Student: The target is a DUF7522 family protein from Haladaptataceae: MRERVNRLADELKTELGDDIHGVFYGDFVHADYSVSYLHEGVQESFTPAEIRTLVDVVVDEQIVPHDHDELTHLLGDLDFTIRSFENSTHFLVWNSMENEGVFVGTSSDPTCFTPTVAALHSLVLHD

The starting minibinder is: MTKEEIEELKEEFREIIHSLFSAINRFARDNPEDEEITYELLEAFYGIYRAFEEIIRELEEAQ

Computed backbone of the complex, before any changes:
Amino acid sequence: MRERVNRLADELKTELGDDIHGVFYGDFVHADYSVSYLHEGVQESFTPAEIRTLVDVVVDEQIVPHDHDELTHLLGDLDFTIRSFENSTHFLVWNSMENEGVFVGTSSDPTCFTPTVAALHSLVLHD
Amino acid sequence: MTKEEIEELKEEFREIIHSLFSAINRFARDNPEDEEITYELLEAFYGIYRAFEEIIRELEEAQ
């Protein structure tokens, strides 16, 4: 996990420049997660408590879905979710069996979508 | 340093960052009223994170 996430972060830094805001990974539910990349502008724009609050919202709204059985049966496993806000876009890959995932934050620029989704899709497909 | 030595150092730094960040987050979750000390711990953490990142960047640029 860690090595693949760090390569993903390096790739996104190259592809997105200042538009990549952060890459986090691990067990967000139990506060056992780490940072692979954090842009200096994010640290200056948000307090550490505000960043923690954003992560807690991700846990509540993107990690704890309750409809897995019906949708998973019809559509297959959920690969990742995306939430687009006015000022940022948040991408989450979550593995409920391993209780771990990857969160990527970017600017709201739509040009961030394709490189970020491609990198996350490559992460999901690899062993 | 060789490329292999740099990668090994990156992994060591990431292990330290993981342990420290996880401990701070657990403290903050268990002690929500202690926002001032949590803020101080995270500021120190981000300082260490940036120092580690700068060290690796300089080593890689010397390659």

Tutor: Every structure and every shift in binding here is a prediction, not a measurement.

Student: What happens in the first trial, with H18Q and L42W in the binder?

Tutor: The pair is predicted to improve binding and becomes the best design so far. On the binder's first helix, His18 hydrogen-bonded to target Asp32. Gln18, whose amide can both donate and accept, instead bonds to target Arg2, Asn6, Tyr25 and the Val35 backbone. On the second helix, Trp42 meets target Pro48 as leucine did. The new bonds may explain the gain, though neither change is tested alone.

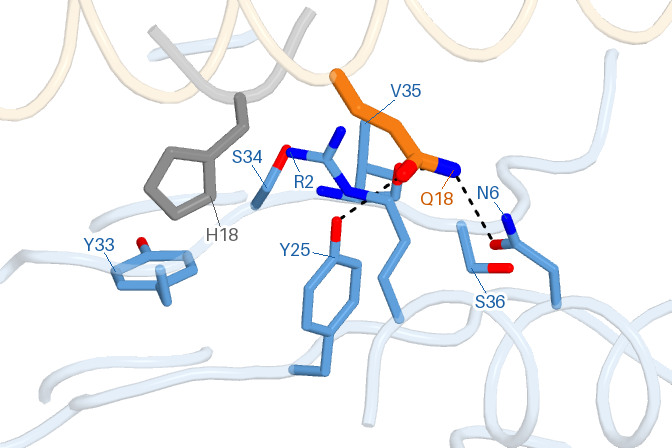
H18Q near target Arg2, Asn6, Tyr25 and Val35, with the old side chain gray, the new one orange and the target blue. Only one of the repeated predictions is pictured each time, with dashes for its possible hydrogen bonds; a bond that most other predictions lack is treated as absent in the text.

Student: What about R14H with R29E?

Tutor: This scores far below the best design so far, with no reliable placement on the target. Binder Arg14 had a salt bridge to target Asp10, and binder Arg29 bonded to the backbone of target His30. Histidine is shorter and mostly neutral, and glutamate reverses the charge, so either could be responsible.

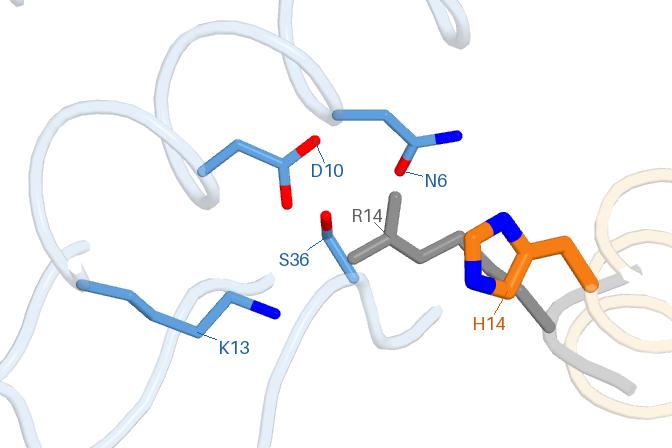
R14H beside target Asn6 and Asp10.

Student: And F21I?

Tutor: It is predicted to impair binding severely, leaving no trustworthy arrangement. Binder Phe21 lies against target Phe24, Tyr33, Ser34 and Val35. Isoleucine is also hydrophobic, but probably cannot cover this strand surface as a flat ring does.

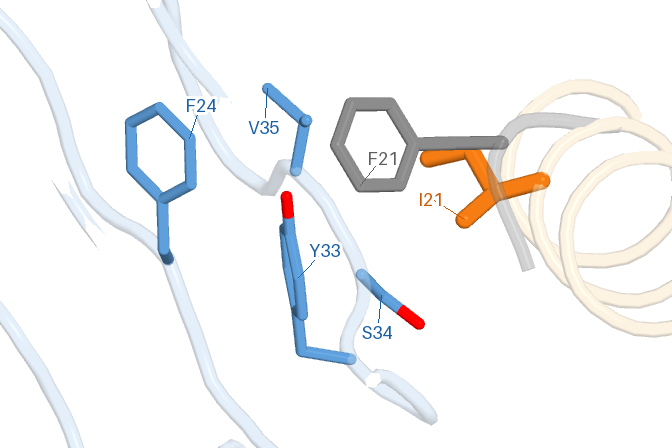
F21I with target Phe24, Tyr33, Ser34 and Val35.

Student: How do Q18I and Y46W fare together?

Tutor: They score far lower, and the binder's position becomes uncertain. Isoleucine cannot make Gln18's side-chain hydrogen bonds, while tryptophan adds bulk where binder Tyr46 met target Gln43 and Pro48. The trial cannot separate these effects.

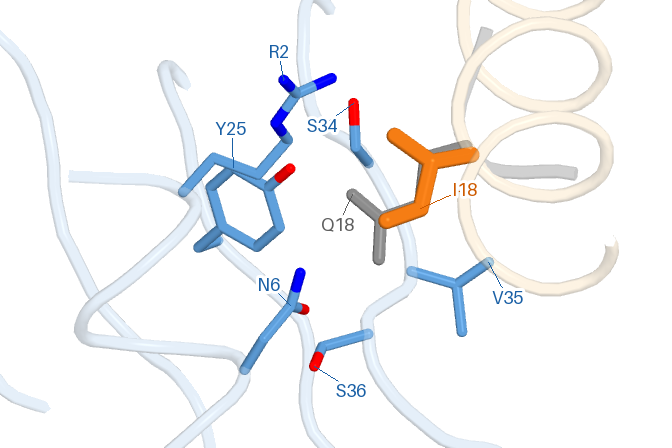
Q18I among target Arg2, Asn6 and Tyr25.

Student: What does F21Y do?

Tutor: It is predicted to improve binding, and is kept. Tyr21 retains the ring and the same target neighbors, while binder Gln18 loses its bond to the target Val35 backbone. The contacts don't explain the gain, but both aromatics fare much better here than isoleucine.

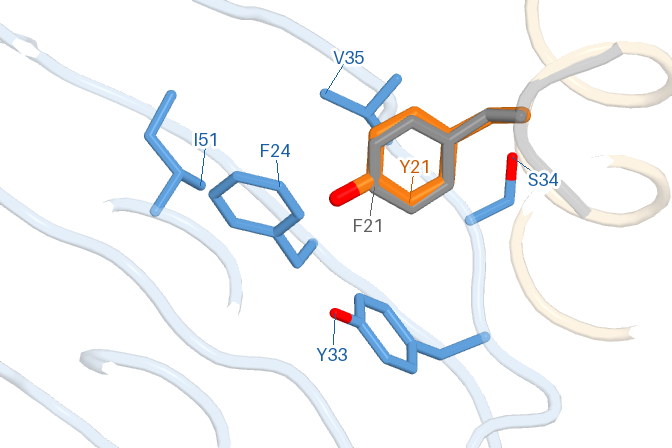
F21Y with target Phe24, Tyr33, Ser34 and Val35.

Student: Next, Q18N with Y46F?

Tutor: Predicted binding falls sharply, and no dependable complex emerges. Asparagine keeps the amide but is a carbon shorter, perhaps too short to reach target Arg2, Asn6 and Tyr25. Phenylalanine removes the hydroxyl from a ring that touched target Leu38, Gln43 and Pro48. Either might matter.

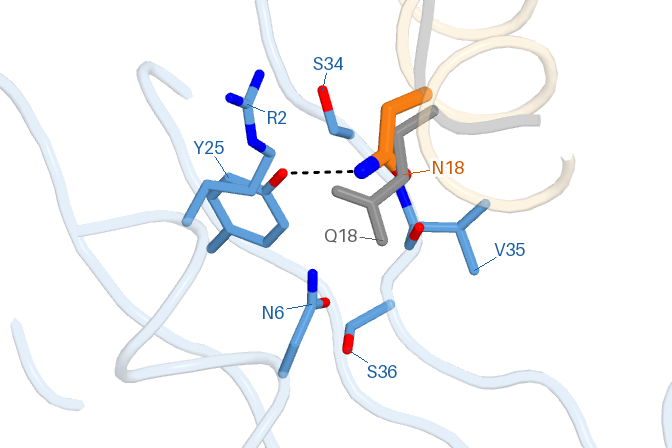
Q18N among target Arg2, Asn6 and Tyr25.

Student: What comes of S19D?

Tutor: It scores above the best design so far and replaces it. Binder Ser19 only grazed target Arg2, whereas Asp19 forms a salt bridge with it. Binder Glu15 also pairs with that arginine, and binder Arg14 gains hydrogen bonds to target Ser36 and the Asn6 backbone. Negative charge seems well suited beside Arg2.

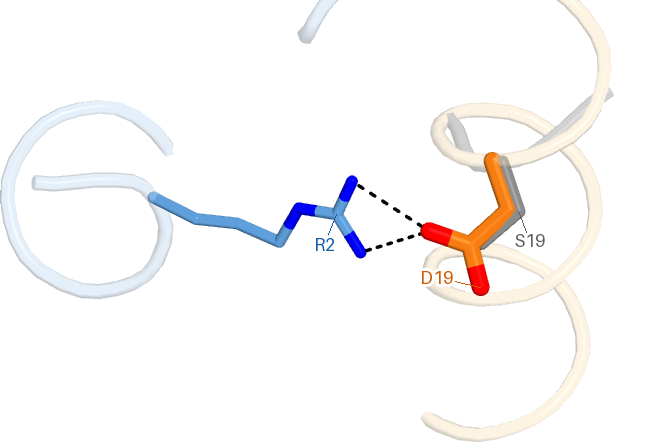
S19D beside target Arg2.

Student: And S22T with R26K?

Tutor: Together they are predicted to impair binding. Binder position 22 only brushes target Asp32, Tyr33 and Ser34, before and after. Binder Arg26 had a salt bridge to Asp32, but Lys26 holds no lasting contact, and binder Arg14 loses its new hydrogen bonds. The missing bridge is a plausible cause.

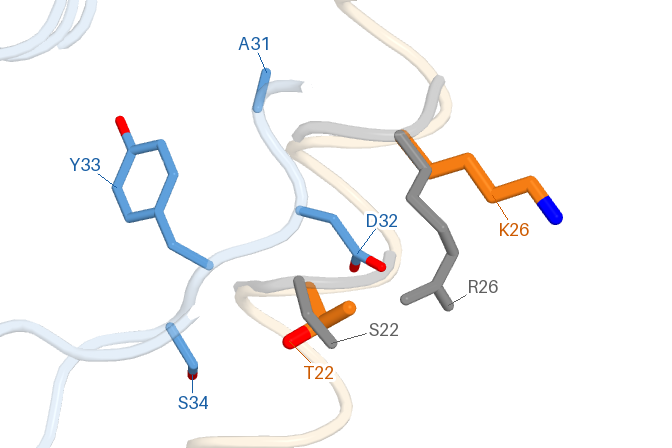
S22T and R26K near target Asp32, Tyr33 and Ser34.

Student: What about I17T with W42L?

Tutor: This scores higher, and both changes carry forward. Binder Ile17 had no stable target contact, and Thr17 just skims target Ser34. The restored Leu42 rests against target Pro48 and Arg52, while binder Glu43 gains contact with Pro48 and binder Phe45 with target Val35. The smaller leucine may let the second helix settle closer, but the credit cannot be divided.

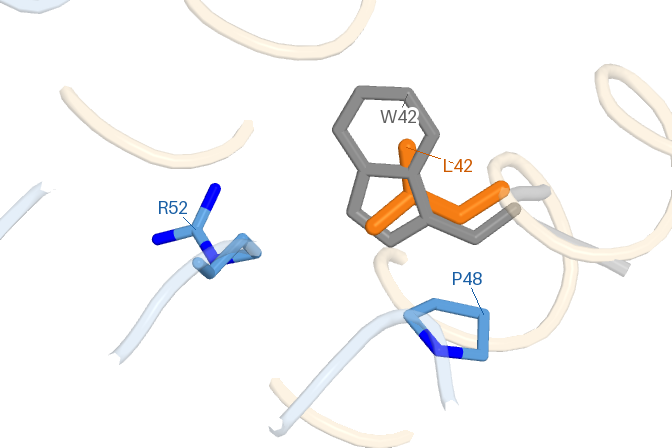
W42L beside target Pro48 and Arg52.

Student: How does R26K do with D34E?

Tutor: It scores below the best design so far. This time Lys26 keeps the salt bridge to target Asp32, and binder loop position 34 stays off the target with either acid. The contacts don't explain the drop, and a missing bridge cannot account for both lysine results. Arginine's broader charged group may simply suit this spot.

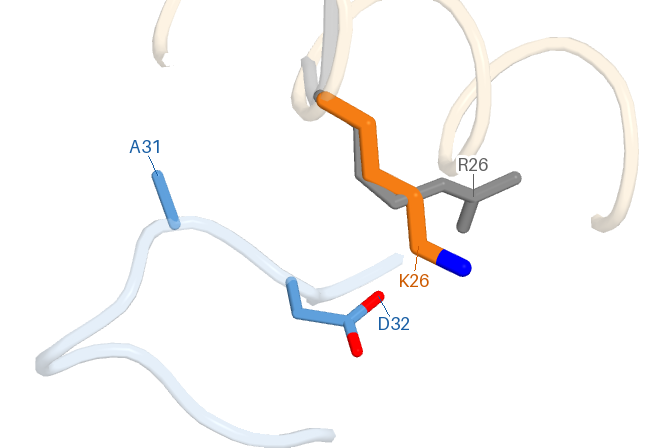
R26K near target Ala31 and Asp32.

Student: And T38I?

Tutor: Predicted binding is about level, so it is not kept. Either side chain at binder position 38 only grazes target Arg2's distant counterpart Arg52, so extra hydrophobic bulk probably has little to cover.

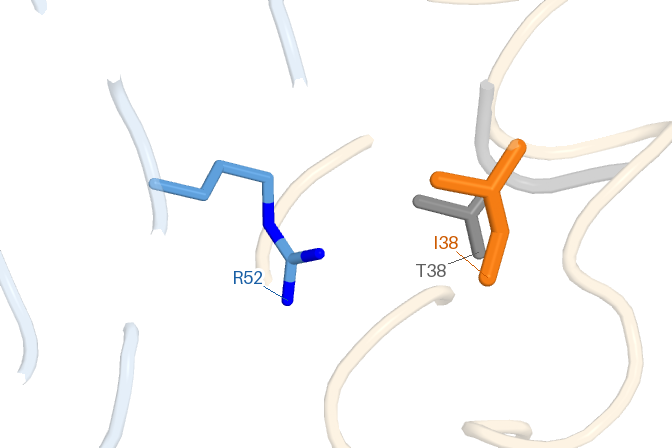
T38I beside target Arg52.

Student: What does Y46F do alone?

Tutor: It scores about the same, and Tyr46 stays. The binder's ring still meets target Leu38 and Pro48, trading Ile51 for Gln43. The hydroxyl seems dispensable, which points to Q18N as the likelier problem in their earlier pairing.

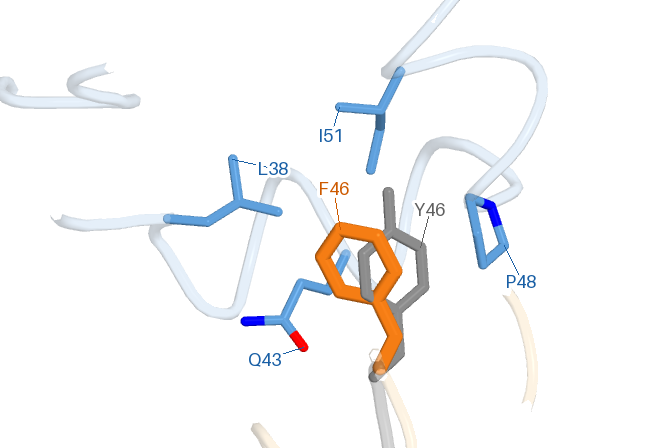
Y46F with target Leu38, Gln43, Pro48 and Ile51.

Student: What about S22Y with F45N?

Tutor: Predicted binding hardly moves, and neither is adopted. Binder Tyr22 lies against target Tyr25, Asp32, Tyr33 and Ser34, far more contact than serine made. But binder Asn45 gives up phenylalanine's contact with target Val35. A gain and a loss may cancel.

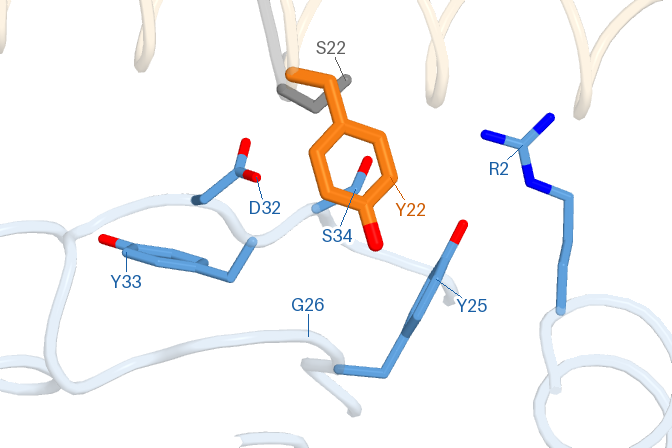
S22Y near target Tyr25, Asp32, Tyr33 and Ser34.

Student: And Q18F?

Tutor: It is predicted to impair binding greatly. Binder Phe18 still touches target Arg2 and Tyr25, and its backbone still bonds to target Ser34, but the side-chain hydrogen bonds to Arg2, Asn6 and Tyr25 vanish. Filling the space is apparently not enough. Together with the isoleucine and asparagine trials, this suggests a need for polar groups at glutamine's reach.

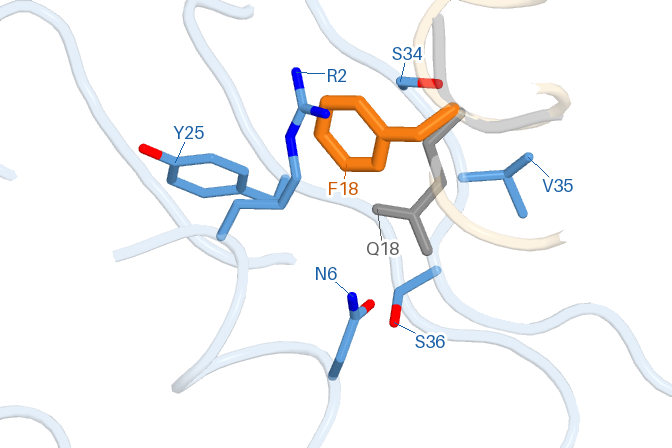
Q18F among target Arg2, Asn6, Tyr25 and Ser34.

Student: How about R14Y with E53Q?

Tutor: The pair scores below the best design so far. Binder Tyr14 hydrogen-bonds to target Lys13 but gives up arginine's salt bridge to target Asp10. Binder Gln53 bonds to target Gln43 and the Leu38 backbone, which glutamate only brushed. Losing the bridge may outweigh these additions, consistent with the R14H trial, though neither isolates position 14.

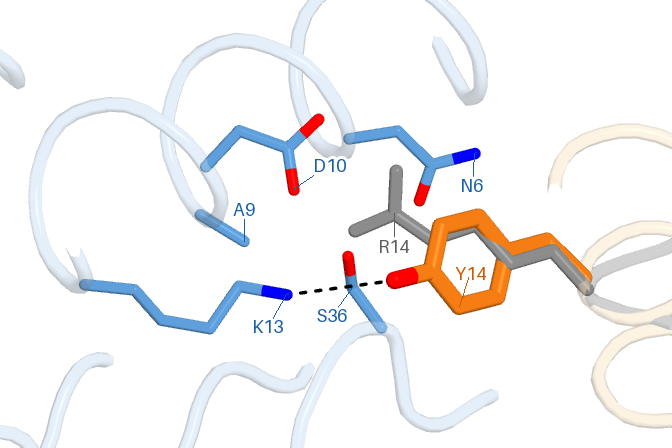
R14Y near target Asn6, Asp10 and Lys13.

Student: What happens with S22T and E60R?

Tutor: They leave predicted binding much as it was and are dropped. Binder Thr22 skims target Asp32, Tyr33 and Ser34 as serine does, and binder position 60 has no lasting target contact either way. Threonine seems tolerated, which adds to the suspicion on R26K in their earlier pairing.

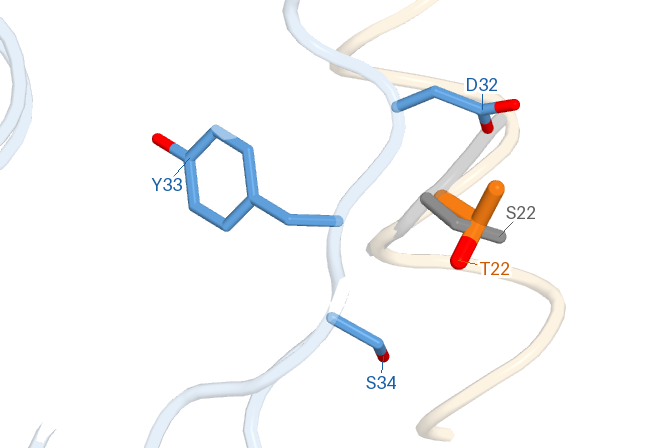
S22T near target Asp32, Tyr33 and Ser34.

Student: And Y46F with R57K?

Tutor: This scores level with the best design so far, which stands. Binder Phe46 again keeps contact with target Leu38 and Pro48. Binder Lys57 loses only arginine's glancing contact with target Glu40, which probably contributed little.

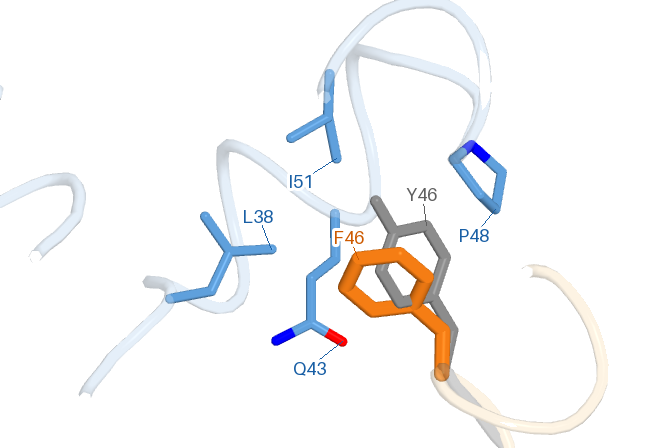
Y46F with target Leu38, Gln43, Pro48 and Ile51.

Student: What does E60R do alone?

Tutor: It makes no real difference to predicted binding and is not kept. Binder Lys10 gains a salt bridge to target Asp10, but position 60 makes no stable target contact with either charge.

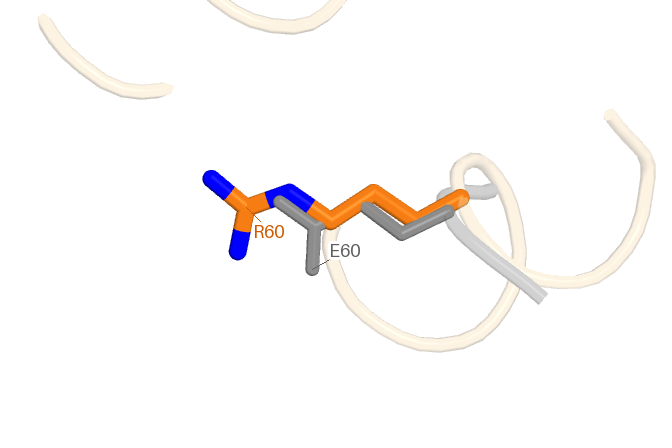
E60R, with no target residue near enough to be drawn.

Student: Which design is best overall?

Tutor: The one from the I17T and W42L trial, which scores far above the start and has a confidently predicted interface. It carries I17T, H18Q, S19D and F21Y, with Leu42 restored: MTKEEIEELKEEFREITQDLYSAINRFARDNPEDEEITYELLEAFYGIYRAFEEIIRELEEAQ

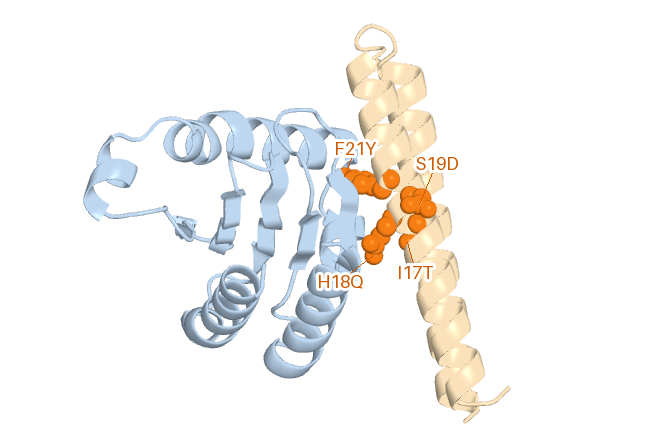
The whole final complex, with the target pale blue, the binder pale orange and side chains that differ from the start as orange spheres.

Student: So what does this target want from a binder?

Tutor: On the binder's first helix, the predictions favor glutamine at 18, bonding to target Arg2, Asn6 and Tyr25, and an aromatic at 21, preferably tyrosine, against target Phe24, Tyr33, Ser34 and Val35. They also favor complementary charges: aspartate at 19 joining Glu15 at target Arg2 and, less certainly, arginines at 14 and 26 facing target Asp10 and Asp32.

On the second helix, the best design sets Leu42, Phe45, Tyr46 and Tyr49 against target Val35, Leu38 and Pro48, and phenylalanine serves about as well at 46. Changes at the peripheral positions 38, 57 and 60 show little effect. The predictions argue against a hydrophobic or shorter side chain at 18, against losing the ring at 21 and, on the evidence of paired changes, against replacing the arginines at 14, 26 and 29.